Reading a minibinder's interface with transaldolase

A phenylalanine sits at the very end of our target chain, the last of three aromatic residues in a row, just beyond a helix. The target is a bacterial transaldolase, or possibly one domain of it, and the binder is a minibinder of 92 residues.

Here is the target sequence: MKFFIDTANLEQIREAQDLGILDGVTTNPSLMAKEGISGAEAIKQHYKTICEIVDGDISAEVLSTTYEEMIKEGEELAAIHPNIVVKIPMIKDGVKALKYFF

And here is the starting binder: SLKDRIFDGLLDAVDANDPERDFLLLVRDAANFPPKRRKFEFEFEAIVDDGGIETYTYLIESEDEDEPAKLYARDPNGNDVPVPDEEYERAR

Structure prediction before any mutation:
Amino acid sequence: MKFFIDTANLEQIREAQDLGILDGVTTNPSLMAKEGISGAEAIKQHYKTICEIVDGDISAEVLSTTYEEMIKEGEELAAIHPNIVVKIPMIKDGVKALKYFF
Amino acid sequence: SLKDRIFDGLLDAVDANDPERDFLLLVRDAANFPPKRRKFEFEFEAIVDDGGIETYTYLIESEDEDEPAKLYARDPNGNDVPVPDEEYERAR
Repeated sequence: MKFFIDTANLEQIREAQDLGILDGVTTNPSLMAKEGISGAEAIKQHYKTICEIVDGDISAEVLSTTYEEMIKEGEELAAIHPNIVVKIPMIKDGVKALKYFF
Repeated sequence: SLKDRIFDGLLDAVDANDPERDFLLLVRDAANFPPKRRKFEFEFEAIVDDGGIETYTYLIESEDEDEPAKLYARDPNGNDVPVPDEEYERAR
């Protein structure tokens, strides 16, 4: 069993990591927006900061809905850190992107 | 190819808004091929009987190139729990 915290708040993430209970982090654009994080470069930096805190899986969702943009975004997210797990929405173009990565 | 047919089936399931059970069987079949990435996850949204939206998240993890990938399902608390072989059989 793997325990994930669902937040973009660094204080919450750091506290969970310090307790030694955290296997990973999930977050999304809405959670990042609540923390004042918006825009592609700020989001990528935020993922990188989370990866520096957490020794575990960091789920990073592709925001694009077209195949060509999804594979580009997925490759960019994966390049941030080895612990990034690319999250693909299972819409029609998402299945095509999944096949590309598979 | 077999890989192409599996992913064509996944496309058809998504396009038809098909039940998650057929999706899980197809993902299991795909997991017999080593993925290019050791880990990735996918999310499926379905409109349920009361008009609400249910979100299903699955993780595929390849720990050993010589063994099938493992499939996990996310529970309501956000934990990834292994999908047992028995669940695949009920999905048939």

Every verdict on binding, like every structure, is computed rather than measured. Each design makes substitutions in the best binder so far, which we call the incumbent, and is compared with it.

We begin with Arg74Glu, in the binder's third strand, which is predicted to diminish binding. It reverses a charge, but neither this design nor the start can be placed reliably on the target, so we have no contacts to explain the result.

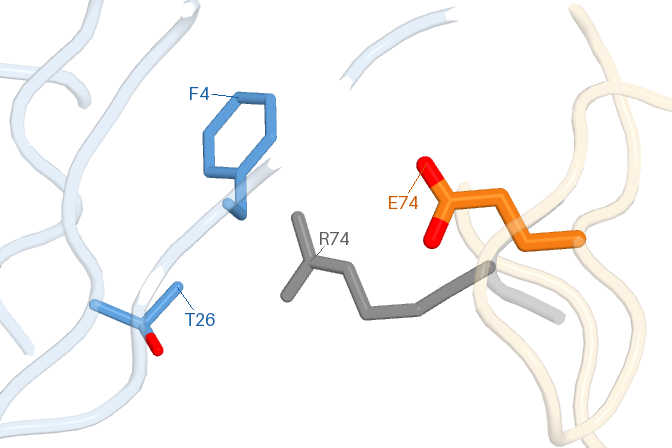
Arg74Glu with target Phe4 and Thr26, showing the old side chain in gray, the new one in orange and target residues in blue. In every panel, a dashed line is a polar contact in that particular model; only those that persist from model to model count as bonds in the text.

Design 2, Leu10Glu in the first helix, ranks lower than the start. A charge in place of a hydrophobic side chain could disturb either the fold or an interface, but with the docking still uncertain, that is conjecture.

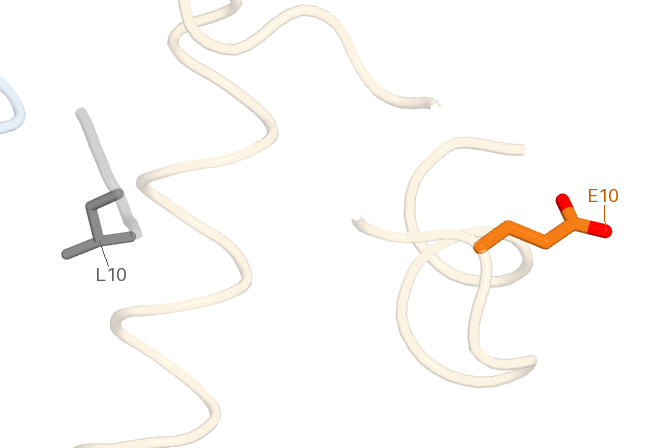
Leu10Glu, with the old binder overlaid on the new pose and no target residue near enough to draw.

In the same helix, design 3 makes Phe7Glu, and the predicted effect is negative. An aromatic ring gives way to a carboxylate, again with no dependable model of the complex.

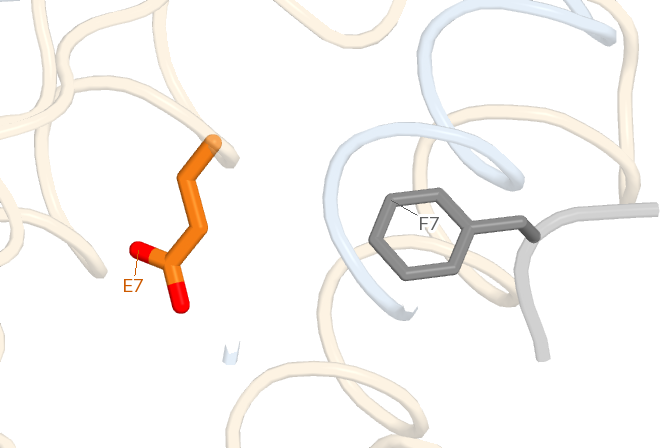
Phe7Glu, with the old binder superimposed on the new pose and no target residue in range.

With Phe7Leu, design 4, predicted binding is reduced. Leucine is hydrophobic too, so we might infer that size or aromatic character matters here, though the binding mode remains unresolved. The start is still the incumbent.

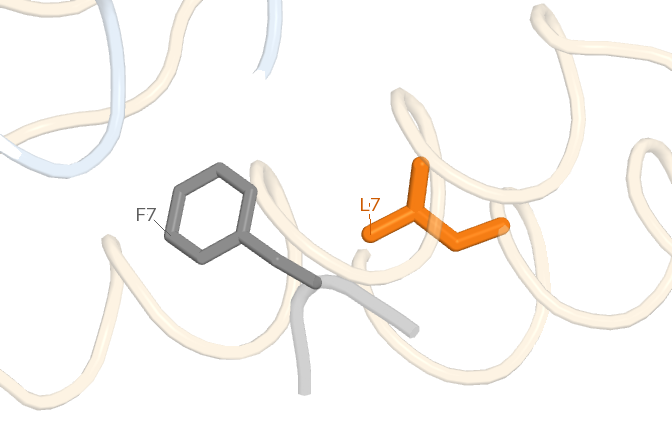
Phe7Leu, with the old binder laid over the new pose and no target residue close by.

Design 5 puts Phe42Val in the first strand and is predicted to boost binding greatly. The binder now takes up a well-defined position, with Val42 against target Met90 and Leu98. Valine is compact, and its branched shape suits a strand. A plausible reading is that it fits this hydrophobic patch where the ring is too bulky. This design becomes the incumbent.

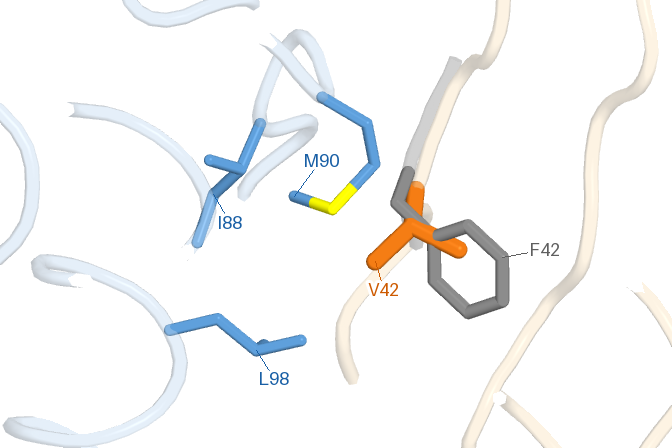
Phe42Val with target Ile88, Met90 and Leu98.

Next door, Glu43Tyr in design 6 leaves predicted binding about unchanged. The glutamate forms a salt bridge with target Lys87 but lies near the like charge of target Glu61. Tyrosine gives up the bridge, hydrogen bonds to that Glu61, and lies against it and target Lys87, Ile88 and Pro89. The gains and losses may cancel, and both residues keep backbone hydrogen bonds to target Ile88 and Met90. We retain glutamate.

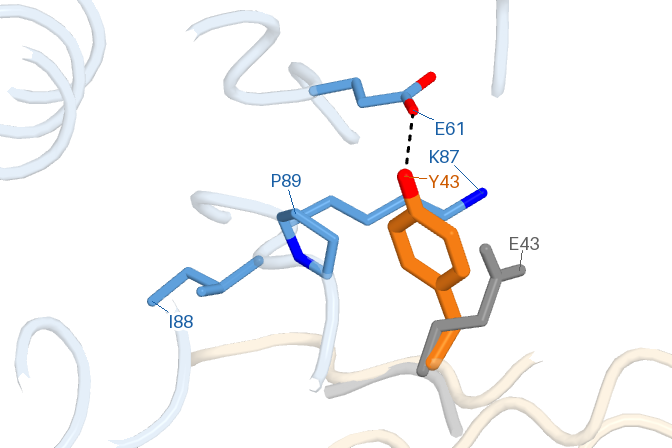
Glu43Tyr with target Glu61, Lys87, Ile88 and Pro89.

Design 7, Asp22Val/Asp80Phe, ranks far higher. In the second helix, position 22 goes from no lasting contact to grazing target Met90. In the fourth strand, Asp80 simply rests against target Lys2, whereas Phe80 packs against target Lys2 and Phe4 and pairs its backbone with that lysine's.

Elsewhere, binder Asn79 gains a hydrogen bond to the backbone of target Phe4 and binder Asp29 reaches target Phe102, while some packing against target Val85 and Val95 disappears. A ring suits both an aromatic neighbor and a lysine's hydrocarbon stem, but we cannot divide the credit between the substitutions. Both join Val42 in the incumbent.

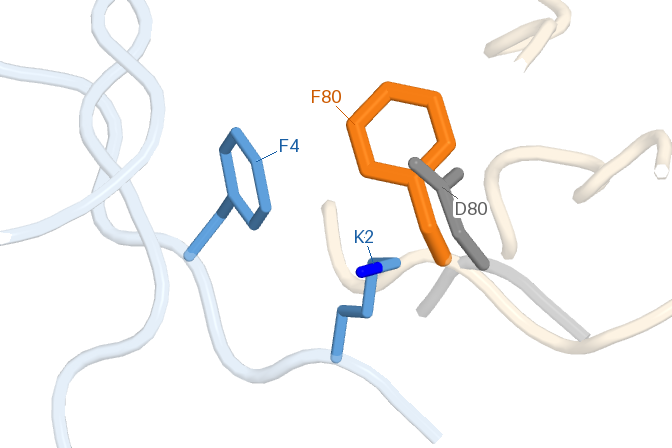
Asp80Phe with target Lys2 and Phe4.

Leu26Val, design 8, is predicted to be harmless but no help. In the second helix, leucine brushes target Met90 and Leu98, while valine settles against Met90 alone. That looks like an even trade, and the incumbent stays.

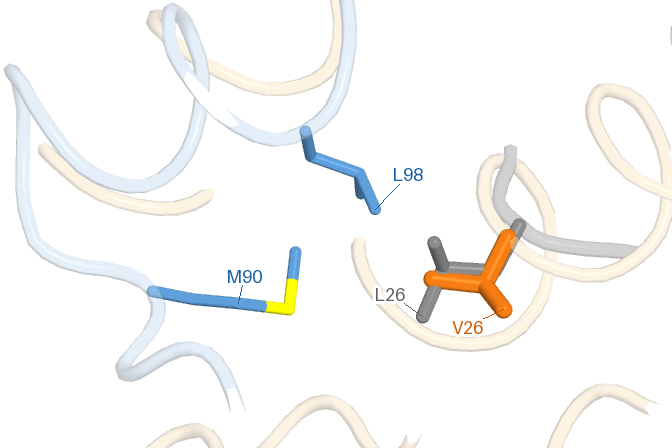
Leu26Val with target Met90 and Leu98.

Design 9 combines Pro35Phe/Asn79Gln and ranks about level with the incumbent. Loop position 35 touches target Phe102 with either side chain. Glutamine, like asparagine, lies against target Met1 and Phe3 and hydrogen bonds to the backbone of Phe4. The replacements appear to do the same jobs, and neither is kept.

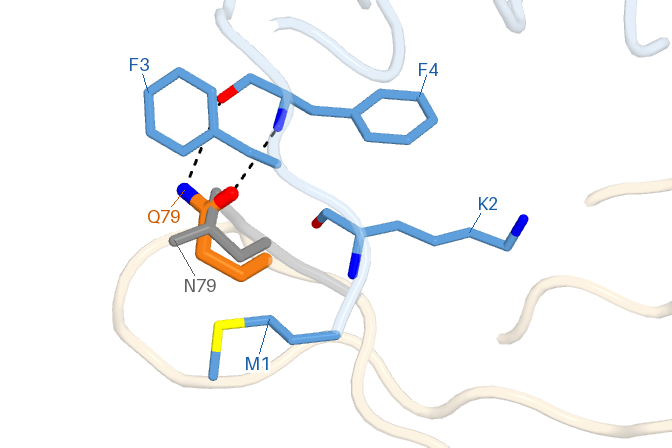
Asn79Gln with target Met1, Lys2, Phe3 and Phe4.

For Phe7Tyr/Asp29Glu, design 10, the predicted effect is neutral. Binder Phe7 lies across target Leu98, Lys99 and Phe102, and tyrosine keeps the leucine and lysine contacts. Either acid at position 29 touches target Phe102. These conservative substitutions seem to preserve enough packing, but they do not displace the incumbent.

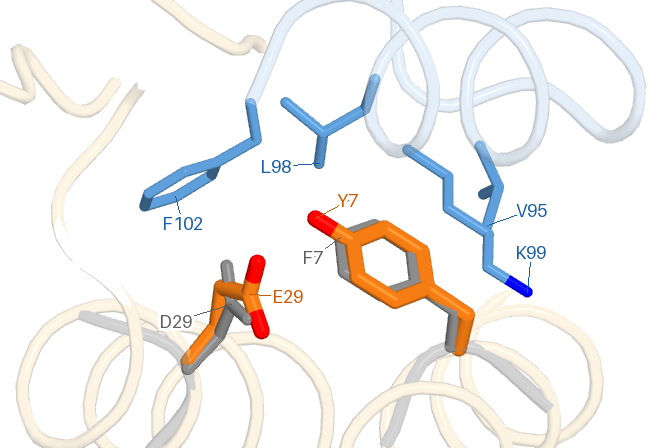
Phe7Tyr/Asp29Glu with target Val95, Leu98, Lys99 and Phe102.

Design 11 is Phe7Trp, and predicted binding is essentially unchanged. The larger ring keeps phenylalanine's partners and adds target Val95. Among other shifts, binder Asp29 loses target Phe102 and binder Phe40 loses target Leu98. There seems to be room for a bigger aromatic, with no net reward, so Phe7 stays.

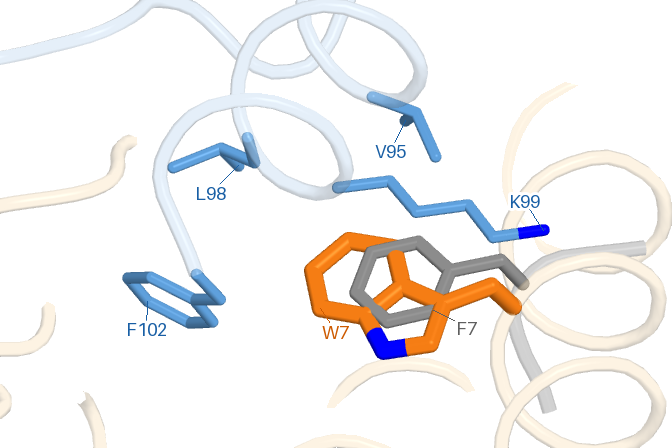
Phe7Trp with target Val95, Leu98, Lys99 and Phe102.

Leu59Thr/Phe80Asp, design 12, is predicted to be harmful. Leu59, in the binder's second strand, packs against target Lys2, and threonine does not. Asp80 keeps its backbone bond to that lysine and its contact with target Phe4, but stops packing against the lysine, as does binder Tyr72. Binder Asn79 loses its hydrogen bond and binder Val81 leaves target Met1. Together the substitutions seem to loosen the hold on the target's N-terminus.

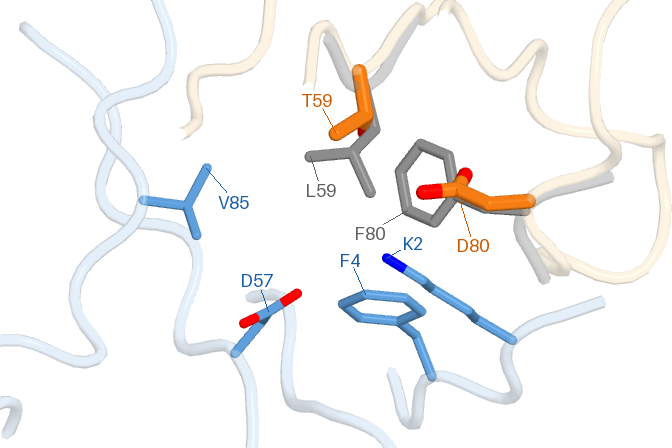
Leu59Thr/Phe80Asp with target Lys2, Phe4, Asp57 and Val85.

Design 13, Val14Leu/Phe80Trp, ranks lower. In the first helix, valine touches target Met90 and Ile91, while leucine touches only Met90. Tryptophan keeps the contacts of Phe80, but its neighbor Asn79 loses target Phe3 and the bond to Phe4, and binder Val81 loses target Met1. Binder Leu10 does gain target Met90 and Val95. Extra bulk may be shifting the fit, and either substitution could be responsible.

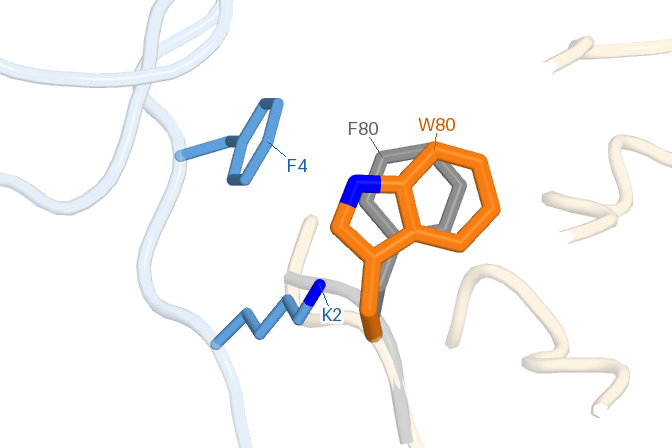
Phe80Trp with target Lys2 and Phe4.

With Phe40Ala/Gly78Asn in design 14, predicted binding holds about steady. In the first strand, alanine keeps the ring's contact with target Phe102 but loses Leu98. In the fourth, glycine only skims target Phe4, whereas asparagine packs against it and hydrogen bonds to its backbone and to target Thr26. Binder Asn79, however, loses its own bond to that backbone. The substitutions may offset each other or may each matter little, and neither is carried forward.

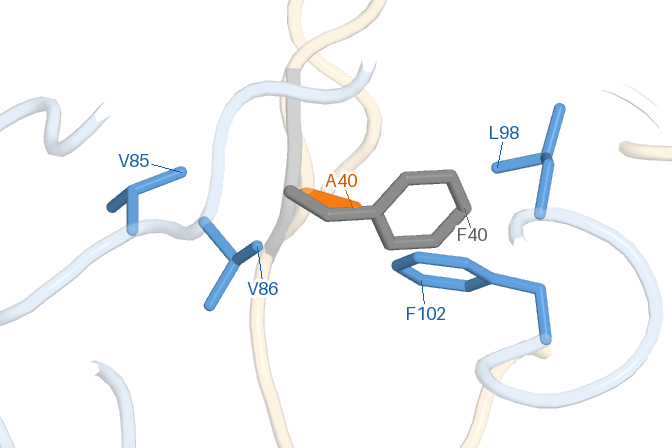
Phe40Ala with target Val85, Val86, Leu98 and Phe102.

Design 15 makes Tyr72Leu/Phe80Asp, which is predicted to diminish binding. Binder Tyr72, in the third strand, rests on target Lys2, while leucine finds no stable partner. Asp80 loses both packing and backbone pairing with that lysine and only grazes target Phe4. Binder Leu59 lets go of the lysine too. As in design 12, uncovering target Lys2 is a likely cost, though neither design isolates the aspartate.

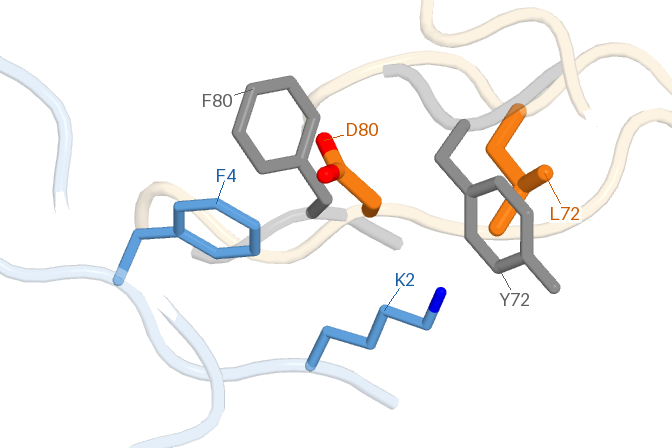
Tyr72Leu/Phe80Asp with target Lys2 and Phe4.

Lys3Ser, design 16, ranks about the same as the incumbent. This first-helix lysine touches target Phe102 and hydrogen bonds to its backbone, and serine does neither. We can infer that the bond is dispensable, although the incumbent keeps its lysine.

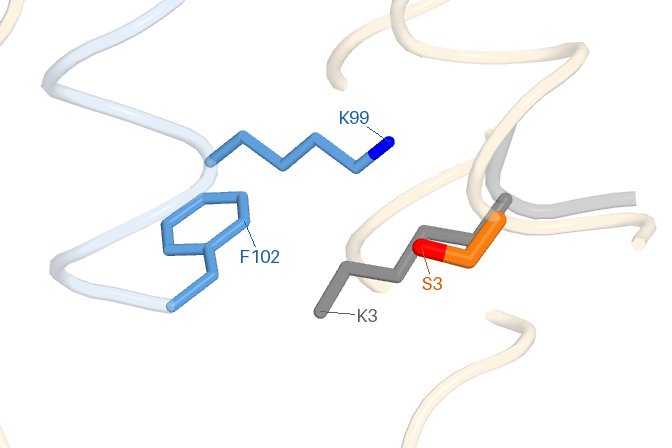
Lys3Ser with target Lys99 and Phe102.

For design 17, Phe7Tyr/Phe80Ile, the predicted effect is negative. Tyrosine exchanges target Phe102 for Val95. Isoleucine keeps the contacts of Phe80 with target Lys2 and Phe4, but binder Tyr72 comes away from that lysine. Because Tyr7 is tolerated in design 10, suspicion falls on isoleucine, perhaps a poor stand-in for a flat ring, though it is not tested alone.

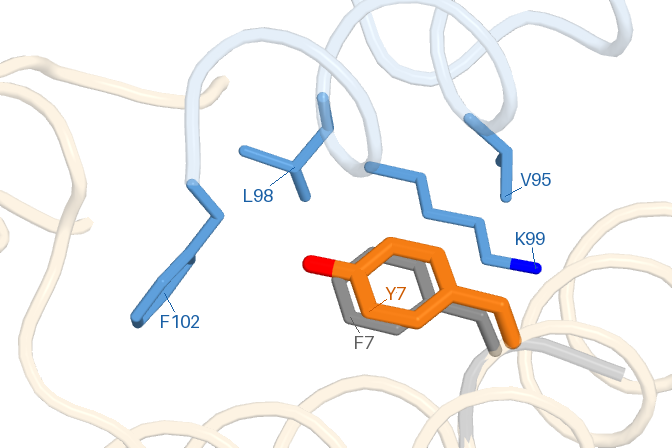
Phe7Tyr with target Val95, Leu98, Lys99 and Phe102.

Design 18 is Phe40Leu, and predicted binding is improved. Phenylalanine touches target Leu98 and Phe102, whereas leucine sits against target Phe101 and Phe102. Binder Glu41 gains a salt bridge with target Lys87, and binder Lys3 loses its hydrogen bond. Both the bridge and a Phe101 contact also appear in designs that rank level, so the contacts alone do not explain the gain. Perhaps leucine fits beside the target's rings more easily than phenylalanine while filling more space than alanine. This substitution is kept.

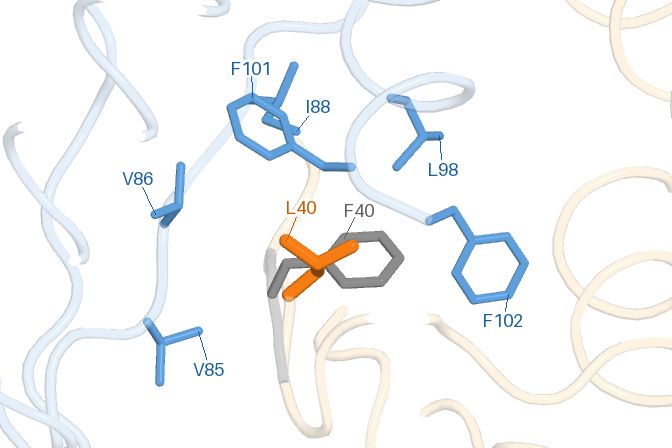
Phe40Leu with target Val85, Val86, Ile88, Leu98, Phe101 and Phe102.

The best design overall therefore carries Asp22Val/Phe40Leu/Phe42Val/Asp80Phe. It ranks far higher than the start, and its interface is predicted with confidence.

Here is its sequence: SLKDRIFDGLLDAVDANDPERVFLLLVRDAANFPPKRRKLEVEFEAIVDDGGIETYTYLIESEDEDEPAKLYARDPNGNFVPVPDEEYERAR

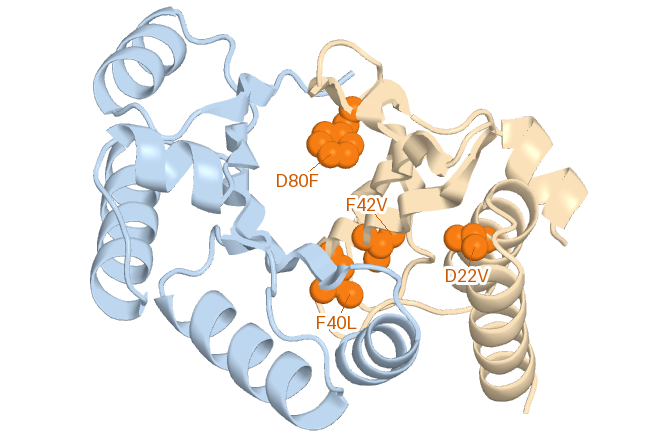
The whole final complex, with the target pale blue, the binder pale orange and side chains that differ from the start as orange spheres.

So what does this target want? The predictions favor a binder whose first strand pairs with the target's backbone, through binder Glu41 and Glu43 against target Val86, Ile88 and Met90. Both acids also form salt bridges with target Lys87, although tyrosine serves about as well at 43. On this strand, modest hydrophobic side chains rank above phenylalanine: valine at 42, the clearest single lesson, and leucine at 40.

At the target's N-terminus, the predictions favor surrounding Lys2 with binder Leu59, Tyr72 and Phe80, the last also reaching target Phe4. Phe80 arrives together with Val22, and every design that replaces it ranks lower, always with a second substitution present. Against target Leu98 and Lys99, an aromatic at binder position 7 is favored, while binder positions 3, 29 and 35, around target Phe102, tolerate the substitutions tried.

The models argue against stripping the packing from target Lys2, against enlarging binder positions 14 and 80 together and, on the less certain evidence of the starting background, against leucine at 7 or glutamate at 7, 10 or 74. Across the series, they favor side chains sized to their place, since extra contacts alone often leave predicted binding where it is.